# Designing a nanobody against a Lentisphaerota acylphosphatase

The target is an acylphosphatase from Lentisphaerota, possibly a single domain of the full protein. The site is a largely hydrophobic surface where a helix lies beside a beta sheet, and the binder is a 121-residue nanobody (VHH). Nothing here is measured: every structure and outcome is a prediction.

Target sequence: MKIQYEAYLVKITGRVTGVGFRYCTRDFVGQFSEVRGYVRNVASGEVEVLLQGKKEHLDVILAWLAHGPSYARVDEIKINIIPLSDELGYFKIK

Starting nanobody: QVQLVESGGGLVQAGGSLRLSCAASGFTVSDNPMYWYRQAPGKEREWVAAISGSSSYTRYADSVKGRFTISRDNAKNTVYLQMNSLKPEDTAVYYCNVQVLSYTQGSGNYWGQGTQVTVSA

Structure prediction before any mutation:
């Protein structure tokens, strides 16, 4: 089996600030100890998630991000593939 | 060109079942996250289910959990929504959605035209 590493920059808009989105994302991503990157609020109603790791793990996280925590409403999600980076730490809230 | 075509909707009595299909072209369903949404008249569109690209991870809205199942057939490049124990509040237009993973200008968020599901009491 060929292990494939990728990195994604994910932009999420909707009712996604003030609803625990960052904390729930960190907790969910934490199930995948090798995933690197961050989650941060960019503006009111906009969250950015940077994910780097095994594609198999990232695909699960992307499916989870379709809704996020129970009080969130995700109106749009945009995913861009980005270059891998050796400078990323373990997944954190920024 | 990315296209999504939903089918399988119809009129069904409460307690019945339907299977929706979303035939995809212009991308590979096993490489991209795929989603089902629905919209009832006068309401906002709501997320129903998600399936991961390269694995079998699935997630459901609380209102459909245990009754609906999302799946895919990679050979047919098609995603399904099996809907069991249908209720009148499931009445909606159901939409298939893909987040195509791309670094180029072909990336984006694509929607099908929807298929009507009507559940009678």
């Amino acid at each position: 089996m060929k292990i494939q590493y990728e990195a994604y920059l994910v932009k999420i808009t909707g009712r996604v600030t003030g609803v625990g989105f960052r904390y729930c994302t960190r907790d969910f991503v934490g199930q995948f100890s090798e995933v690197r990157g961050y989650v941060r609020n960019v503006a009111s109603g906009e969250v950015e998630v940077l994910l780097q790791g095994k594609k198999e793990h990232l695909d699960v996280i992307l499916a989870w991000l379709a809704h996020g925590p129970s009080y969130a409403r995700v109106d749009e999600i945009k995913i861009n593939i980005i270059p891998l980076s050796d400078e990323l730490g373990y997944f954190k809230i920024k | 060109q990315v296209q999504l075509v939903e089918s399988g909707g119809g009129l069904v009595q409460a307690g019945g079942s339907l299977r929706l299909s979303c035939a995809a072209s212009g991308f590979t369903v096993s490489d991209n996250p795929m989603y089902w949404y629905r919209q009832a008249p006068g309401k906002e569109r709501e997320w129903v289910a998600a399936i991961s690209g390269s694995s079998s991870y699935t997630r459901y809205a609380d209102s459909v959990k245990g009754r609906f199942t999302i799946s895919r057939d990679n050979a047919k490049n098609t995603v399904y929504l099996q809907m069991n124990s249908l209720k009148p509040e499931d009445t909606a237009v159901y939409y298939c959605n893909v987040q195509v993973l791309s670094y180029t200008q072909g990336s984006g968020n694509y929607w099908g035209q929807g298929t009507q599901v009507t559940v009678s009491a």

Numbering is sequential along each chain, not an antibody scheme. Initially, CDR1, CDR2 and framework Trp47 cover the target's helix around Asp59 to His67, while CDR3 meets its strand residues Tyr8, Ile77, Ile79 and Ile81. All changes are in the nanobody, and each variant is built on and compared with the current lead, the best design so far.

## 1. Arg59Pro/Ser102Ile

Arg59Pro/Ser102Ile ranks about level with the starting design, which stays the current lead. In CDR2, proline gives up arginine's hydrogen bonds to the backbone of target Trp64 and Gly68 and rests against target His67. CDR3 position 102 only grazes target Ile81 either way. The contacts do not explain why the lost bonds cost so little.

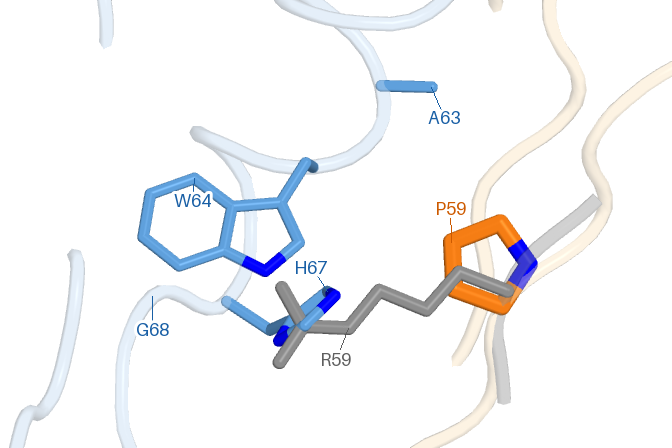
Arg59Pro near target Trp64, His67 and Gly68, with the old side chain gray, the new one orange and target residues blue. These views use one predicted model apiece and draw its polar contacts as dashes; the discussion ignores those that don't recur across predictions.

## 2. Tyr57Trp/Arg59Met

The predicted effect of Tyr57Trp/Arg59Met is negative, and the variant cannot be placed reliably. CDR2's Tyr57 lies against target Phe28, Val60, Ala63 and Trp64, where tryptophan may be too bulky. Methionine lacks arginine's hydrogen-bonding groups, but the two effects cannot be separated.

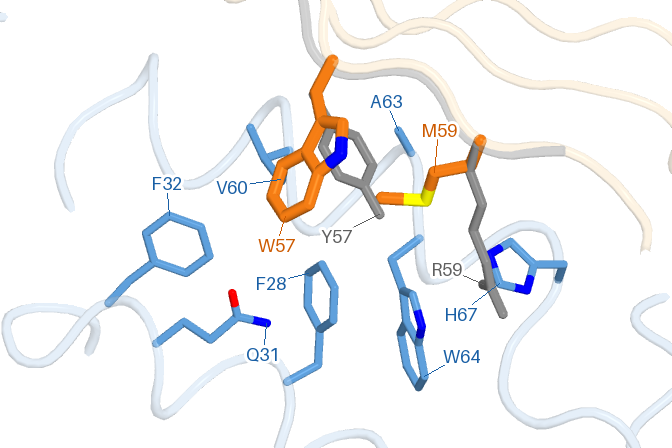
Tyr57Trp/Arg59Met near target Phe28, Val60, Ala63 and Trp64.

## 3. Tyr35Asp/Ser54Thr

Tyr35Asp/Ser54Thr ranks worse, with no dependable binding position. In the current lead, CDR1's Tyr35 hydrogen-bonds to the backbone of target Leu62 and covers target Ala66, while CDR2's Ser54 bonds to target Asp59. A short, charged aspartate probably suits that nonpolar patch poorly, though threonine may contribute.

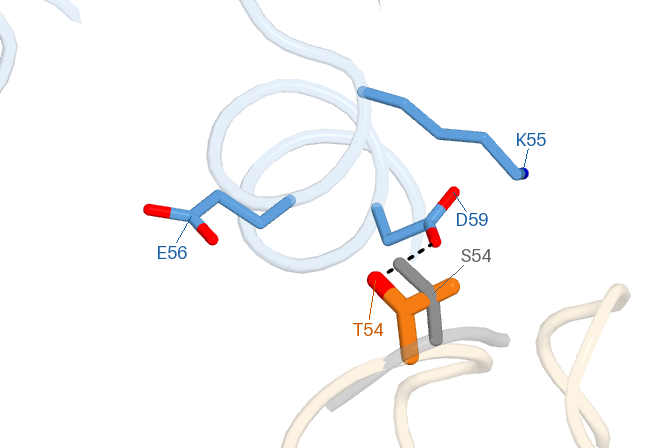
Ser54Thr beside target Lys55, Glu56 and Asp59.

## 4. Asp31Ser/Pro33Val

Asp31Ser/Pro33Val is expected to be a much stronger binder and becomes the current lead. In CDR1, Asp31 only brushes target Lys55, whereas Ser31 forms a backbone hydrogen bond to it. Val33 extends proline's contact with target Leu62 to Asp59 and Ala63. A closer fit along the helix may outweigh the loss of Ser54's bonds to target Asp59, though neither change is tested alone.

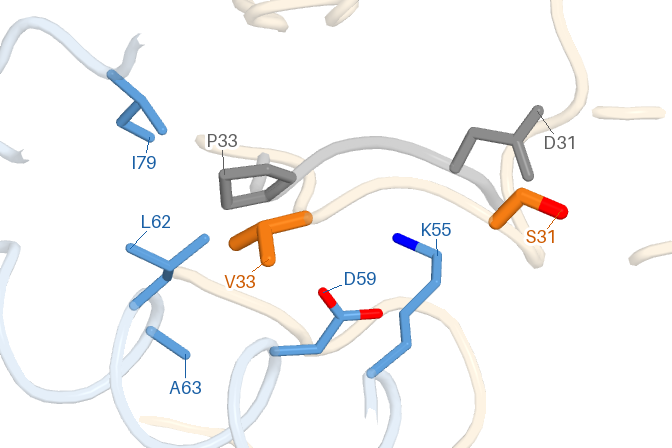
Asp31Ser/Pro33Val against target Lys55, Asp59, Leu62 and Ala63.

## 5. Gly53Trp/Tyr57Glu

Gly53Trp/Tyr57Glu ranks far worse, and its placement is uncertain. CDR2's Gly53 skims target Asp59, perhaps leaving no room for tryptophan. Glutamate, meanwhile, puts a charge where Tyr57's ring meets hydrophobic target residues. Either could be responsible.

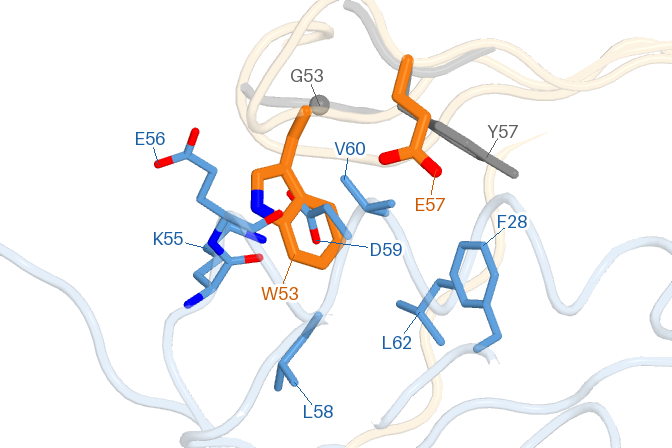
Gly53Trp/Tyr57Glu laid onto the earlier design's pose, near target Phe28, Asp59 and Val60.

## 6. Leu101Ile

Leu101Ile is expected to hurt badly. Both side chains at this CDR3 position touch target Tyr8 and Ile79, so the contacts offer no explanation. Isoleucine branches closer to the backbone, which might disturb the loop or its fit.

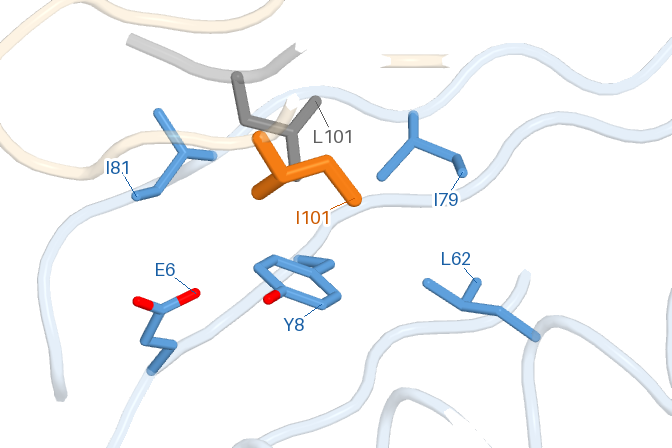
Leu101Ile beside target Tyr8, Ile79 and Ile81.

## 7. Val33His

With Val33His, the predicted effect is strongly negative, and no reliable complex emerges. Valine nestles against target Asp59, Leu62 and Ala63. The larger, more polar histidine probably cannot fit this close to the helix.

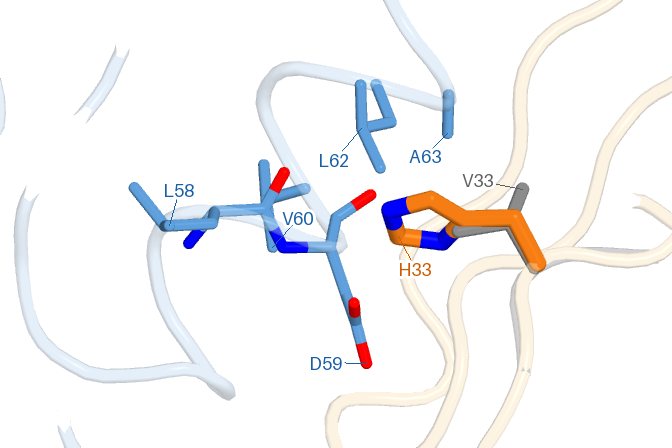
Val33His laid onto the earlier design's pose, by target Asp59, Leu62 and Ala63.

## 8. Tyr35Leu/Arg59Lys

Tyr35Leu/Arg59Lys is expected to be a weaker binder. Leucine keeps the contact with target Ala66. Lysine still touches target Trp64 and bonds to the backbone of Gly68, but loses arginine's bond to Trp64. Val33 and Ser52 also lose helix contacts, and Gln99 its bond to target Ile79, suggesting a looser fit overall.

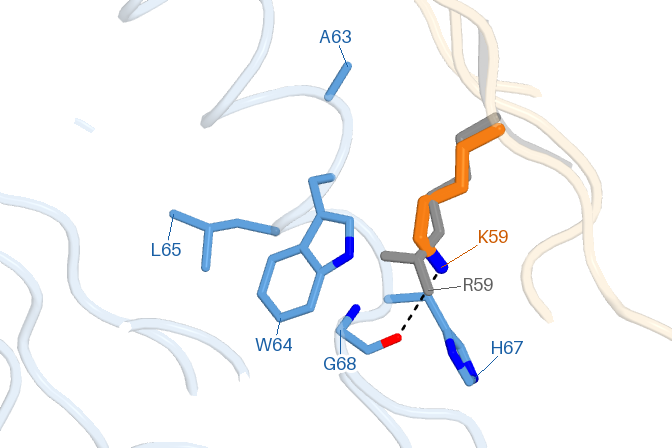
Arg59Lys next to target Trp64 and Gly68.

## 9. Ser52Gly

Ser52Gly ranks much worse and leaves the binding position unresolved. CDR2's Ser52 sits against target Asp59 and Val60. Removing its side chain may both open a gap and make the loop too flexible.

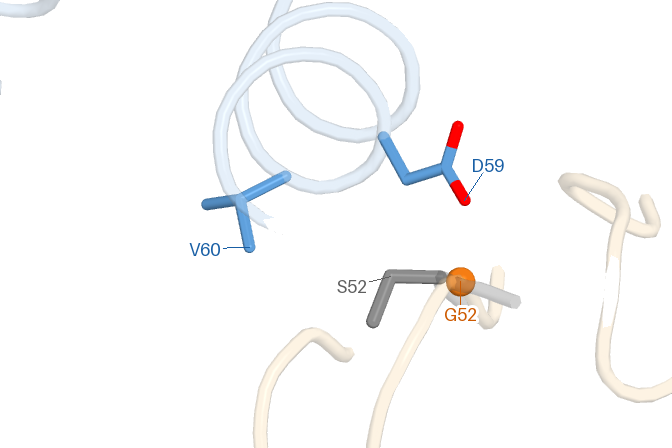
Ser52Gly laid onto the earlier design's pose, facing target Asp59 and Val60.

## 10. Tyr103Pro

Tyr103Pro is expected to hurt. CDR3's Tyr103 lies across target Ile81, Ile82 and Pro83, but the variant docks differently, with proline at target Cys24. Losing the broad ring plausibly removes an anchor at the strand's end.

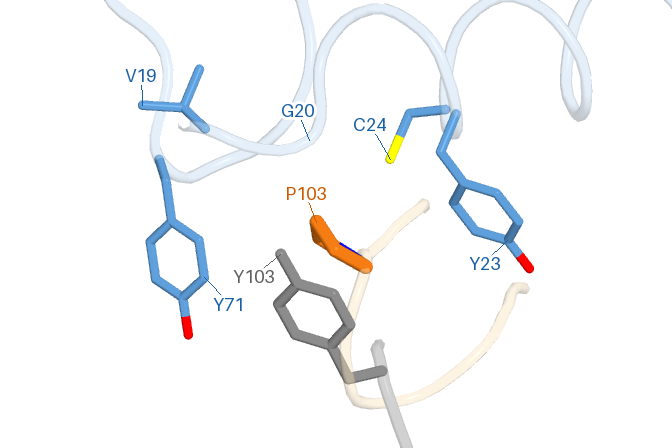
Tyr103Pro near target Tyr23 and Cys24, with the old binder laid onto the new pose.

## 11. Tyr103Leu

For Tyr103Leu, the prediction is a far weaker binder with no trustworthy placement. Leucine is hydrophobic but lacks tyrosine's flat ring and hydroxyl, so hydrophobicity alone seems insufficient against target Ile81 to Pro83.

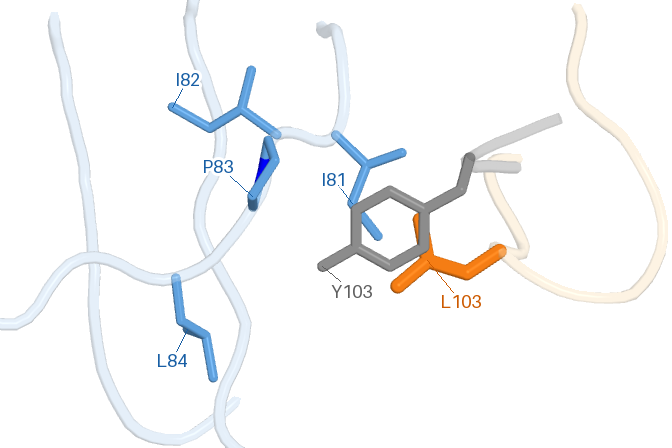
Tyr103Leu laid onto the earlier design's pose, beside target Ile81, Ile82 and Pro83.

## 12. Gly53Pro/Ser107Gly

Gly53Pro/Ser107Gly ranks far worse. Proline makes fuller contact with target Asp59, but CDR3's Ser107 and Gln99 both lose hydrogen bonds to the backbone of target Ile79. Tyr35 bonds to target Leu62 and framework Glu44 pairs with target Arg73, apparently without compensating. A weaker hold on the strand or a strained CDR2 could be the cause.

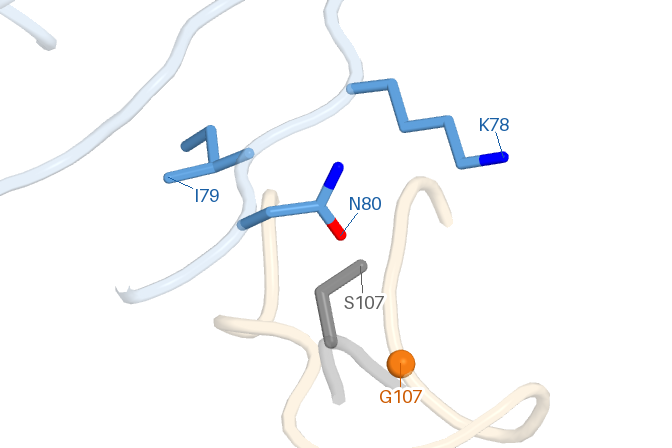
Ser107Gly near target Lys78, Ile79 and Asn80.

## 13. Tyr103Arg/Ser107Gly

The predicted effect of Tyr103Arg/Ser107Gly is sharply negative. The nanobody shifts to another pose, where arginine meets target Arg73 and bonds to the backbone of target Val74, and glycine finds no stable partner. Giving up both the ring and serine's hydrogen bond probably releases CDR3 from the strand.

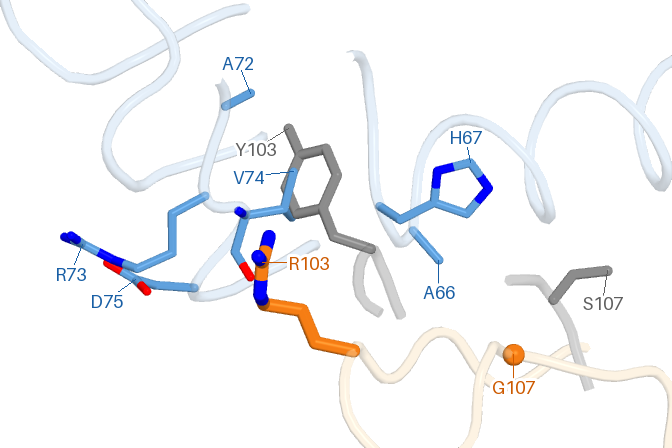
Tyr103Arg/Ser107Gly near target Arg73 and Val74, with the old binder laid onto the new pose.

## 14. Ser52Val/Ser56Gly

Ser52Val/Ser56Gly ranks better and takes over as the current lead. Valine keeps serine's contacts with target Asp59 and Val60, and its nonpolar bulk may fill the space better. Position 56 has no lasting target contact either way, though glycine could relax CDR2, so the credit is unresolved. Tyr57 loses touch with target Phe28 and Trp64.

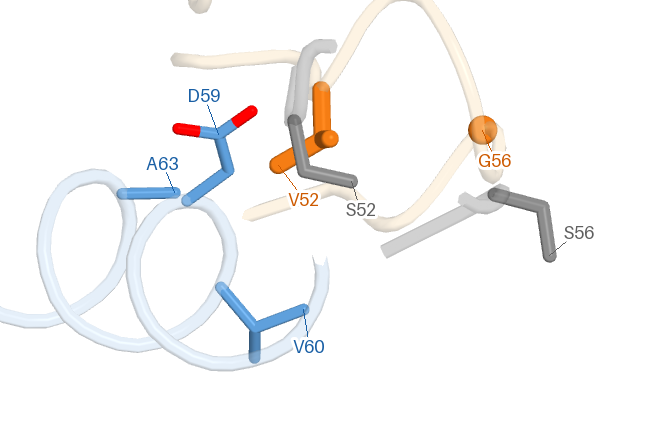
Ser52Val/Ser56Gly near target Asp59, Val60 and Ala63.

## 15. Gln99His

Gln99His is expected to help greatly and is carried forward as the current lead. Histidine stays against target Ile79 but drops glutamine's bonds to the backbone of Ile77 and Ile79. Tyr103 gains contact with target Glu6 and a bond to the backbone of target Ala7, while Ser107's bond moves from target Ile79 to Ile81. The benefit may come from CDR3 reseating on the sheet.

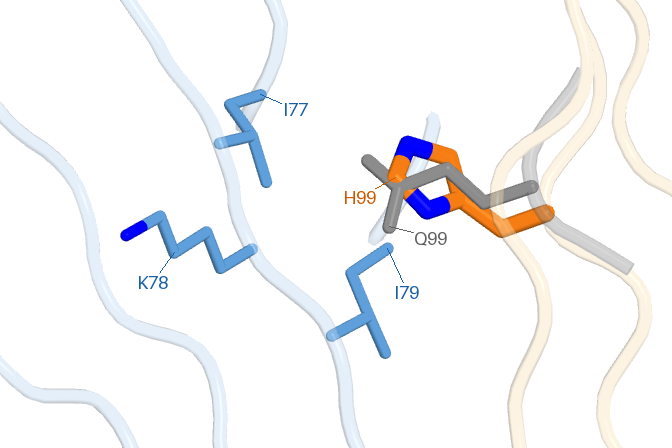
Gln99His beside target Ile77, Lys78 and Ile79.

## 16. Ala50Ile

Ala50Ile is expected to be a weaker binder. Alanine at this CDR2 position touches target Ala63. Isoleucine also reaches target Ala66, but Tyr35 loses its bond to target Leu62, suggesting that the extra bulk crowds a useful neighbor.

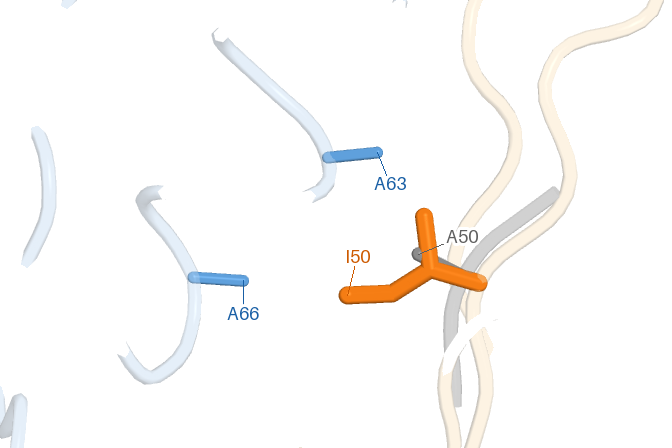
Ala50Ile facing target Ala63 and Ala66.

## 17. Tyr35Glu/Ser55Gly

Tyr35Glu/Ser55Gly ranks much worse and yields no credible docking. Glutamate replaces the ring at target Leu62 and Ala66 with a charge that may be costly to bury. CDR2's Ser55 has only slight contact with target Val60, but glycine could still unsettle the loop.

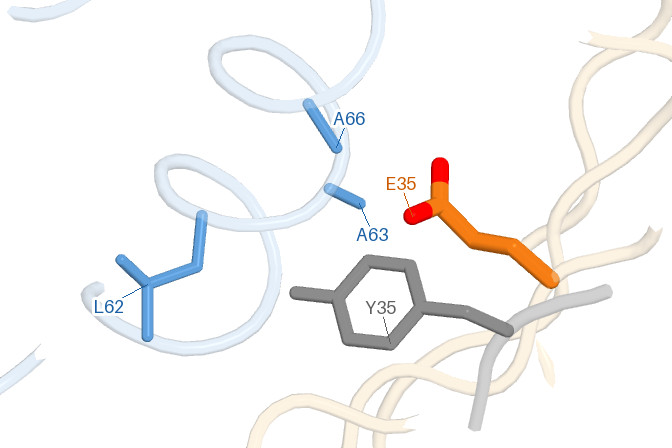
Tyr35Glu near target Leu62, Ala63 and Ala66.

## 18. Tyr35Val

Tyr35Val has a negative predicted effect. Valine seems too short to reach the helix, losing the bond to target Leu62 and the contact with Ala66. His99 and Ser107 gain bonds to the target's strand and Glu44 a salt bridge to its Arg73, but Leu101 and Tyr103 slip off target Ile81 and Ile82, respectively.

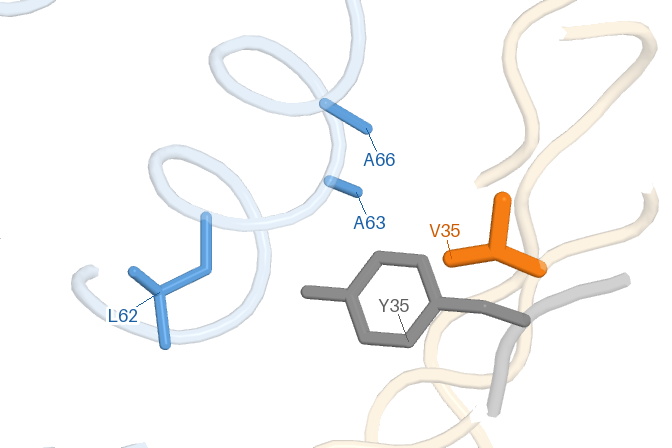
Tyr35Val facing target Leu62, Ala63 and Ala66.

## The best design

Variant 15, carrying Asp31Ser/Pro33Val/Ser52Val/Ser56Gly/Gln99His, is the overall best. It ranks far better than the start, and its interface is predicted with confidence.

Final nanobody: QVQLVESGGGLVQAGGSLRLSCAASGFTVSSNVMYWYRQAPGKEREWVAAIVGSSGYTRYADSVKGRFTISRDNAKNTVYLQMNSLKPEDTAVYYCNVHVLSYTQGSGNYWGQGTQVTVSA

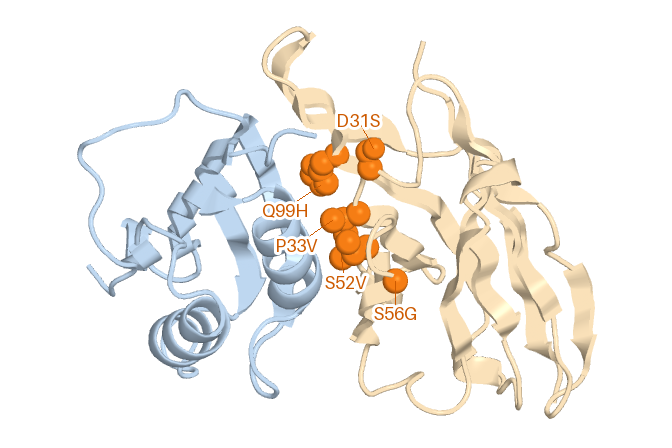
The whole final complex, with the target pale blue, the nanobody pale orange and side chains that differ from the start as orange spheres.

## What this target wants from a binder

Along the target's helix, the predictions favor compact nonpolar side chains: Val33, Ala50 and Val52 against target Asp59, Val60 and Ala63. Tyr35 supplies both reach and a hydroxyl for the backbone of target Leu62. Trp47 and Tyr57 add aromatic cover, while Ser31 and Arg59 form hydrogen bonds near the helix's ends. Support for Ser31, Val52 and Gly56 comes only from paired changes, and Arg59 may be replaceable.

On the sheet, the predictions favor His99 against target Ile79, leucine at 101 against target Tyr8, Ile79 and Ile81, and tyrosine at 103 for both packing and backbone bonds. Ser107 adds a bond to target Ile81.

They disfavor larger residues at 33 and 50, glycine at 52, isoleucine at 101, and every tested replacement of Tyr35 or Tyr103. With less certainty, since these come in pairs, they also argue against charge at 35 or 57 and against replacing Gly53 or Ser107. Throughout, shape appears to matter more than simply adding contacts.